# Shaping a helical minibinder against a Lachnospiraceae protein

The starting design was a 72-residue minibinder whose two helices, joined by a loop, lay along a largely helical surface of its target, a helix-turn-helix domain-containing protein from Lachnospiraceae. All structures and binding changes described here came from a computational model assessing predicted interfaces, and none was measured.

Target sequence: MYVYNHINEFHNTEELCQWLKDLCHLLCRKLDSSMNDYHQKLCELVISYINEHYTDNTLCLNDIAASTNVSPAYLSALFKKNQGISLSDFITSQRISAAARYLTTTTMSLKEISLKCGYANQYYFSTSFKKKMGITPSAYREQHT

Starting design: SLKAKIEAFMKGLREVVSIIDDILAKVEPYKKEPEAESGSKLARAALKEVEEIENILVTLRSILIKVLKALG

Predicted structure:
């Protein structure tokens, strides 16, 4: 045991007390690290699930929470705190990022892109794209081709 | 003086106990979070790690309290 190996090195009680304080601070850092690792790993599972399923227009918080075996309320709060944006905003970000790639690398119609990116219809897709990117999907394609 | 050295040592030990108590105050909120999500393997693993650290701190605290009583 690390403690046993150091006992014979203590020349006075002040050194022992300092070593004990250092041990406590080490344990405190390990405690914080364990919780931070848990939060990070859980958010990584959520991100992985969203990246696999964002093309499904019925994707909802309940599906994501079920996939990670945590409650929806807990997951929503943790994700926003850990990642800095809401789950909803993250899903939108992934859909729009994929749409931007389709607009510049394919000749797919706006209707095809909207469905492939998880939007129920082209109107909602175009509205969301403009809100996120500042210009319409058609304008974006024109600027980048 | 021996008495002064014993008193300084007791003061140092009380400071360690105070630090342990501050850390243990964090433990209960940390445990409640993964306990509420006990269906998750990640939550159960985190809880186990937190409990191991808690057990070390509680044991150390108990030892230090006994030493303080013996010195005082």
């Amino acid at each position: 045991m690390y403690v046993y190996n150091h006992i014979n090195e203590f020349h006075n009680t002040e050194e022992l007390c300092q070593w004990l304080k250092d041990l406590c601070h080490l344990l405190c850092r390990k405690l914080d690290s364990s919780m931070n690792d848990y939060h990070q790993k859980l958010c990584e599972l959520v991100i992985s699930y969203i990246n696999e399923h964002y093309t499904d227009n019925t994707l909802c918080l309940n599906d994501i929470a079920a996939s990670t075996n945590v409650s929806p309320a807990y997951l929503s709060a943790l994700f926003k705190k850990n990642q800095g944006i809401s789950l909803s905003d993250f899903i939108t970000s992934q859909r729009i990022s994929a749409a931007a790639r389709y607009l510049t690398t394919t000749t797919m119609s706006l209707k095809e892109i909207s469905l492939k990116c998880g939007y129920a219809n082209q109107y909602y897709f175009s509205t969301s794209f403009k809100k996120k990117m500042g210009i319409t999907p058609s304008a974006y394609r024109e600027q980048h081709t | 003086s021996l008495k002064a050295k014993i008193e300084a040592f007791m003061k140092g030990l009380r400071e360690v106990v105070s630090i342990i108590d501050d850390i243990l105050a964090k433990v209960e909120p940390y445990k409640k979070e993964p306990e509420a999500e006990s269906g998750s393997k990640l939550a159960r693993a985190a809880l186990k790690e937190v409990e191991e650290i808690e057990n070390i701190l509680v044991t150390l605290r108990s030892i230090l309290i006994k030493v303080l009583k013996a010195l005082g």

The binder's first helix ran Phe9, Val16, Ile20, Ile23, Val27 and Tyr30 along a mostly hydrophobic strip of the target, from Thr13 to Met35. Binder Glu15 and Lys26 formed salt bridges with target Lys21 and Asp32, while binder Glu33 and Glu37 reached the region around target Tyr74. The second helix returned over target Tyr38, Leu31, Leu27 and Leu20.

Each mutant was compared with the parent, the best design up to that point, and its replacements were carried forward only if it was predicted to bind better.

## The paired helices

E15D+V16F+V27L+L57R was predicted to bind far worse. In the parent, Glu15 paired with target Lys21, Val16 touched target Leu20 and Lys21, and Val27 and Leu57 covered target Leu31 and Leu27. The mutant could not be placed reliably. Shortening the acid, enlarging both valines or putting a charge against a leucine could each have been responsible.

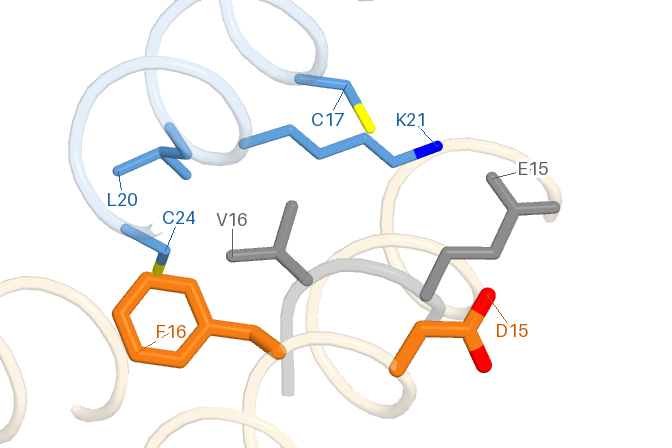
V16F and E15D near target Cys17, Leu20, Lys21 and Cys24, with old side chains gray, new ones orange and target residues blue. In every panel, a dashed line is a polar contact in that particular model; the discussion ignores those that don't recur across predictions.

F9I+E49K+I53V performed about as well as the parent in silico. Ile9 kept target Thr13 but lost Leu16 and Cys17, Lys49 touched target Ser34 without the former hydrogen bond, and Val53 held target Leu27 and Lys30 but not Leu31. Binder Ile56 came into contact with target Leu27, perhaps offsetting these losses.

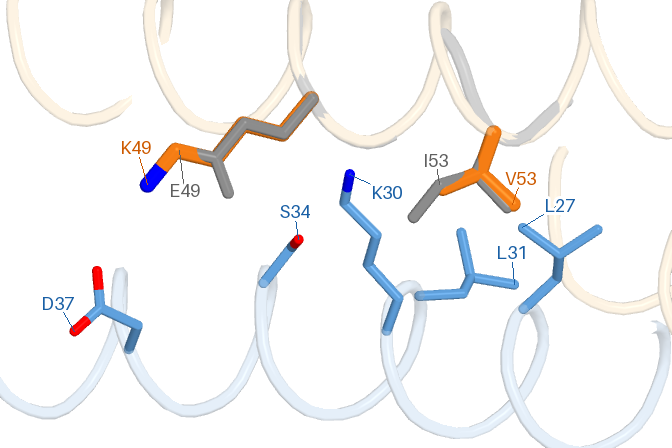
I53V and E49K beside target Leu27, Lys30, Leu31, Ser34 and Asp37.

## The end of the first helix and the loop

E15R+E33D+G39A+V50R was expected to reduce affinity. Arg15 still touched target Lys21, but like charges cannot form a salt bridge. The shorter Asp33 lost all of Glu33's contacts, including hydrogen bonds to target His39 and Tyr74. Ala39, like the glycine, only grazed target Asn69, while Arg50 brought a charge against target Leu31 and Met35. The binder also moved on the target.

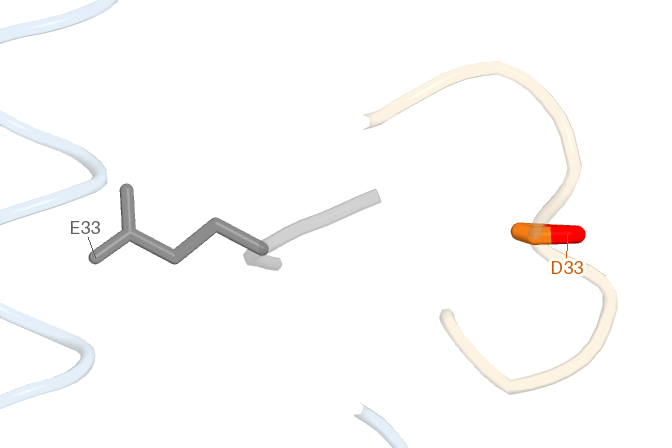
E33D, with the old binder superimposed on the new pose and no target residue near enough to draw.

E33R+S40G left predicted affinity essentially unchanged. Arg33 retained only a contact with target Tyr74, and Gly40 gave up target Asn69. Binder Tyr30 traded target Leu31 and Asp32 for Tyr38 and a hydrogen bond to His39, and the backbone of binder Gly39 bonded to that of target Thr68. Glu33's hydrogen bonds thus seemed dispensable when others formed.

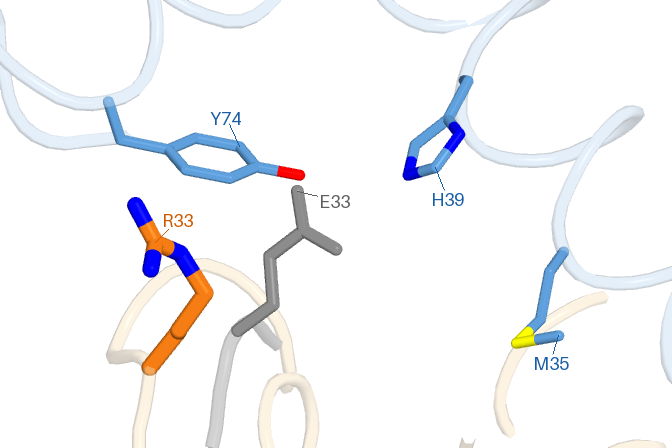
E33R with target Met35, His39 and Tyr74.

L13F+E33Y+E37Y underperformed in silico. Phe13 extended its reach from target Cys17 to Leu16 and Leu20, but Tyr33 touched only target Tyr74, and Tyr37 lost the glutamate's hold on target Val70, Ser71 and Tyr74. Binder Tyr30 again left target Leu31 and Asp32, this time without new partners. The rings may have fitted poorly where flexible polar side chains had been.

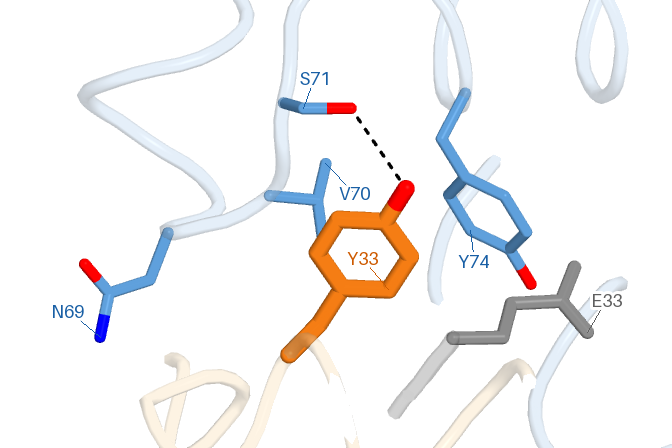
E33Y near target Asn69, Val70, Ser71 and Tyr74, with the old binder overlaid on the new pose.

## The middle of the hydrophobic strip

A46N+I53A was expected to be a much weaker binder. Asn46 still met target Tyr38, although with a polar amide in place of a methyl group. Ala53 lost the isoleucine's contacts with target Leu27, Lys30 and Leu31. Since valine had been tolerated here, alanine was plausibly too small, though Asn46 may have shared the blame.

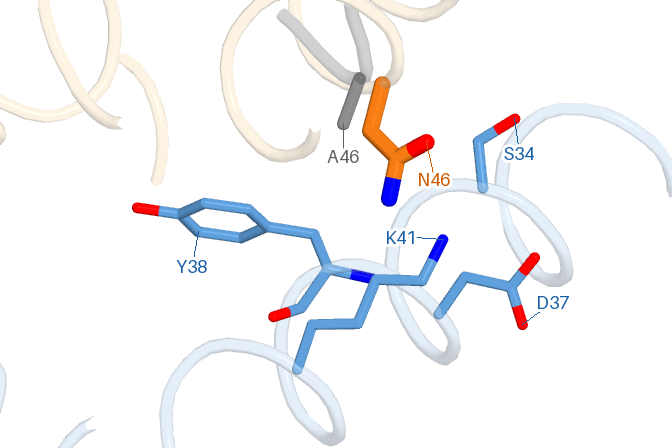
A46N among target Ser34, Asp37, Tyr38 and Lys41, with the old binder overlaid on the new pose.

For F9Y+L13V+V27P, the predicted loss of affinity was large. Tyr9 no longer reached target Leu16, Val13 only brushed target Cys17, and Pro27 lost target Leu31 as the binder settled into a different position. Proline lacks the backbone hydrogen a helix needs, so it may have distorted the first helix.

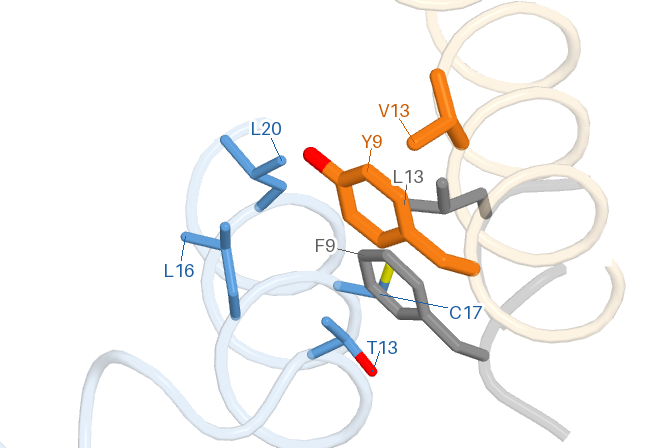
F9Y and L13V facing target Thr13, Leu16, Cys17 and Leu20.

## The rim and the target's cysteines

A4E+K5A+A25E+E37Q was expected to enhance affinity and became the parent. Binder positions 4, 5 and 25 made no lasting target contact before or after. Gln37 kept the glutamate's contacts with target Val70 and Tyr74 and its hydrogen bond to the Ser71 backbone, but lost the other bond to that serine. The contacts did not explain the gain; a neutral amide may have suited this site, or the altered surface charge may have helped.

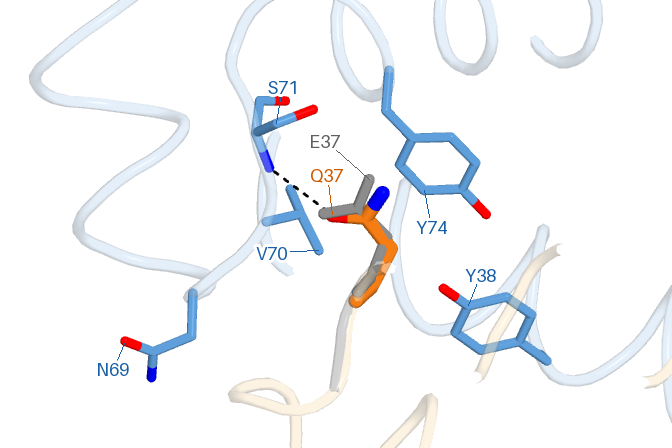
E37Q with target Tyr38, Asn69, Val70, Ser71 and Tyr74.

I23T+L60M was predicted to bind about as well as the new parent. The smaller Thr23 kept target Cys28 but released Cys24, which binder Ile19 picked up. Met60 touched target Leu23 instead of Leu20. Contacts were apparently redistributed at little cost.

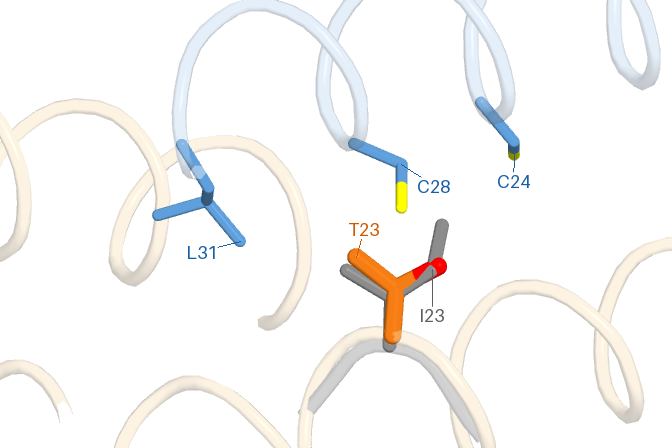
I23T beside target Cys24, Cys28 and Leu31.

K26Y+E33L+Q37S underperformed by a wide margin in silico. Tyr26 replaced the salt bridge to target Asp32 with a hydrogen bond and lost target Leu31. Leu33 lay against target Met35 and Tyr38 but could not hydrogen-bond to His39 or Tyr74, and Ser37 lost the glutamine's contacts, probably for lack of reach. Several polar links were thus weakened or removed together.

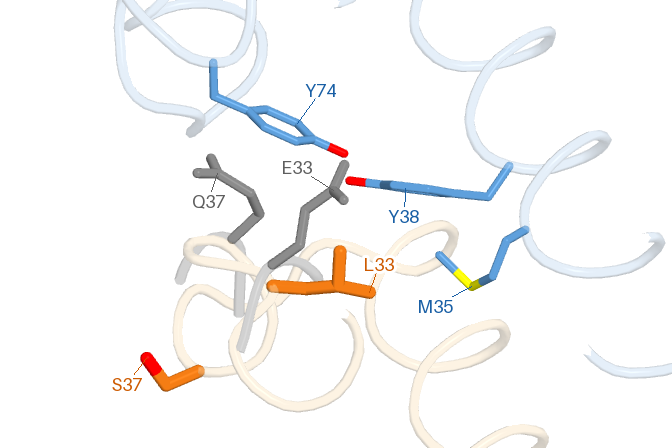
E33L and Q37S near target Met35, Tyr38 and Tyr74, with the old binder superimposed on the new pose.

## The second helix and its approach

G12L+A43S+L57A+L60M was predicted to bind much worse, and no dependable complex emerged. In the parent, Gly12 sat just within reach of target Cys17 and Lys21, while Ala43, Leu57 and Leu60 touched target Tyr38, Leu27 and Leu20, respectively. Met60 had been tolerated before, so likelier causes were crowding by Leu12, the polarity of Ser43 or a gap left by Ala57.

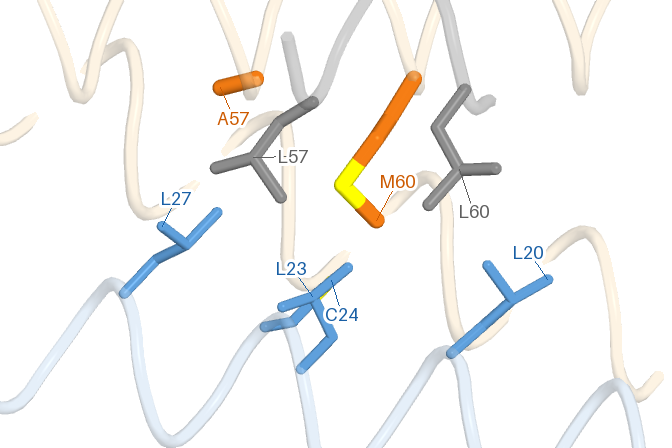
L60M and L57A opposite target Leu20, Leu23, Cys24 and Leu27.

F9Y+A43L+E49A was expected to be a weaker binder. Tyr9 preserved the phenylalanine's contacts and Leu43 still met target Tyr38, but Ala49 could not hydrogen-bond to target Ser34. That bond had been lost earlier without a net penalty. Binder Gln37 also lost target Val70 and Ser71, suggesting that the bulkier Leu43 may have disturbed the nearby loop.

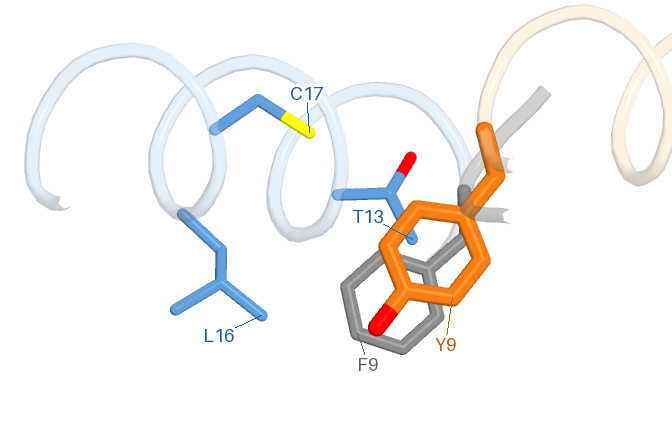
F9Y against target Thr13, Leu16 and Cys17.

E25A+E35K+Q37E was also expected to reduce affinity. Position 25 stayed clear of the target, and Lys35 gained only a glancing contact with target Asn69. The binder moved, its Lys26 leaving target Cys28 and Leu31, and Glu37 made none of the glutamine's contacts. Glutamate had made those contacts in the starting design, so the reversal at position 37 was not a sufficient explanation.

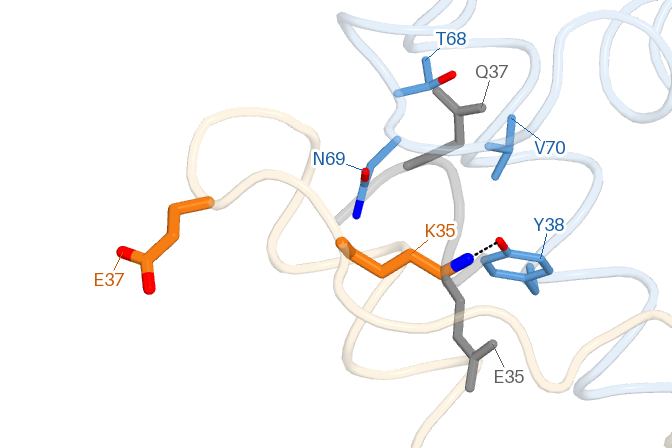
Q37E and E35K near target Tyr38, Thr68, Asn69 and Val70, with the old binder overlaid on the new pose.

K41P+N55D+L64W outperformed the parent in silico and replaced it. Leu64 had scarcely reached target Leu20, whereas the larger Trp64 rested against it, plausibly burying more hydrophobic surface. Pro41 lightly touched target Asn69 and lay at the start of the second helix, where proline is usually well tolerated. Asp55 remained out of contact. No replacement could be credited alone.

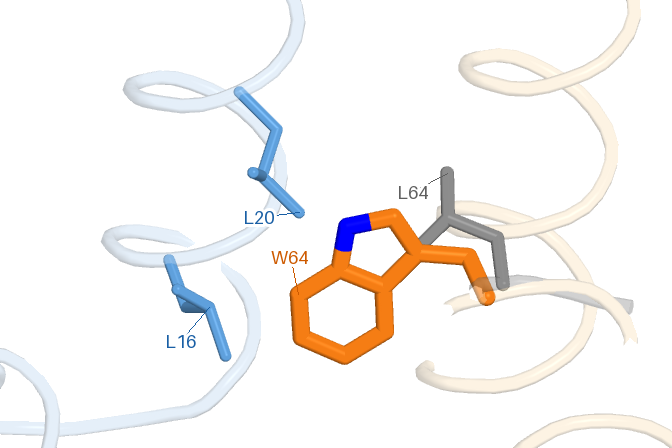
L64W with target Leu16 and Leu20.

A large drop in affinity was predicted for E49K+L57T, which found no reliable binding position. The parent's Glu49 hydrogen-bonded to target Ser34, and its Leu57 covered target Leu27. Lys49 had been tolerated in an earlier mutant, so suspicion fell on the smaller, more polar Thr57. Arginine and alanine at position 57 had accompanied the same result.

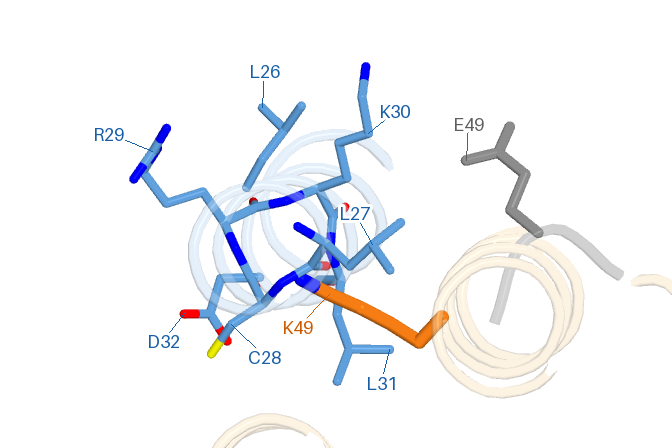
E49K, with the mutant laid onto the earlier design's pose beside target Leu26 through Asp32.

## Around target Met35 and Tyr38

P29S+P34L was predicted to bind better and was carried forward. Pro34 had only skimmed target Met35, but Leu34 nestled against both Met35 and Tyr38, a good hydrophobic match. Ser29, like the proline, made no lasting contact, although removing both prolines may have steadied the first helix. Farther away, binder Ile19 gained target Cys24 and binder Trp64 gained target Leu16.

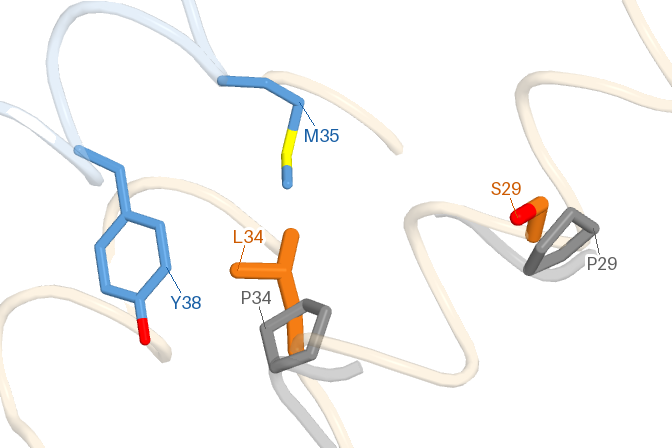
P34L beside target Met35 and Tyr38.

K26R+V27T+Q37R+A43M underperformed in silico. Arg26 kept the salt bridge to target Asp32 but lost target Cys28, and Thr27 placed a polar side chain against target Leu31. Arg37 still touched target Val70 and Tyr74 but lost the bond to the Ser71 backbone. Met43 made less contact with target Tyr38 than alanine had, and binder Ser40 lost target Asn69, again hinting that bulk at position 43 displaced the loop.

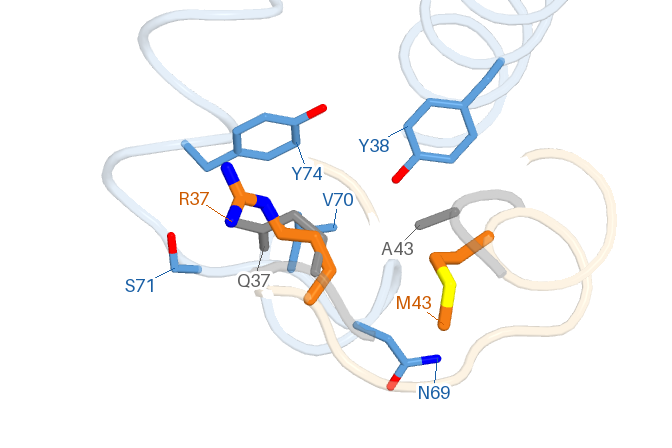
Q37R and A43M with target Tyr38, Asn69, Val70, Ser71 and Tyr74.

## What the target asks of a binder

The best design carried A4E+K5A+A25E+P29S+P34L+E37Q+K41P+N55D+L64W. It had a confidently modelled interface and was predicted to bind far better than the starting design.

Final design: SLKEAIEAFMKGLREVVSIIDDILEKVESYKKELEAQSGSPLARAALKEVEEIEDILVTLRSIWIKVLKALG

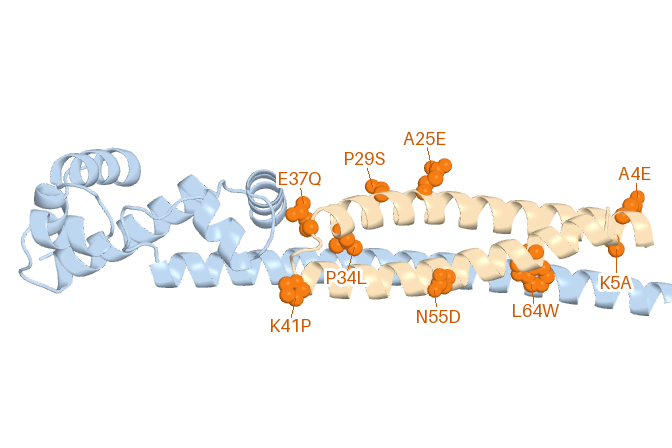
The whole final complex, with the target pale blue, the binder pale orange and side chains that differ from the start as orange spheres.

The predictions favored continuous hydrophobic cover of the target from Leu16 to Tyr38. On the binder, this meant an aromatic at 9, aliphatic residues at 16, 19, 20, 27 and 50, isoleucine or valine at 53, and above all leucine at 57. Leu34 and Trp64 extended the cover at either end. Around target Tyr38, the favored arrangement was binder Leu42 with small alanines at 43 and 46.

At the edges, the predictions favored binder Glu15 and Lys26 opposite target Lys21 and Asp32, a long polar side chain at 33, and Gln37 reaching the backbone of target Ser71. Binder positions 23, 49 and 60 allowed some variation.

The changes to avoid were shrinking or charging binder position 57, alanine at 53, proline at 27, bulk at 43 and stripping several polar contacts at once. Because every replacement was tested alongside others, these preferences remained inferences from the computed outcomes.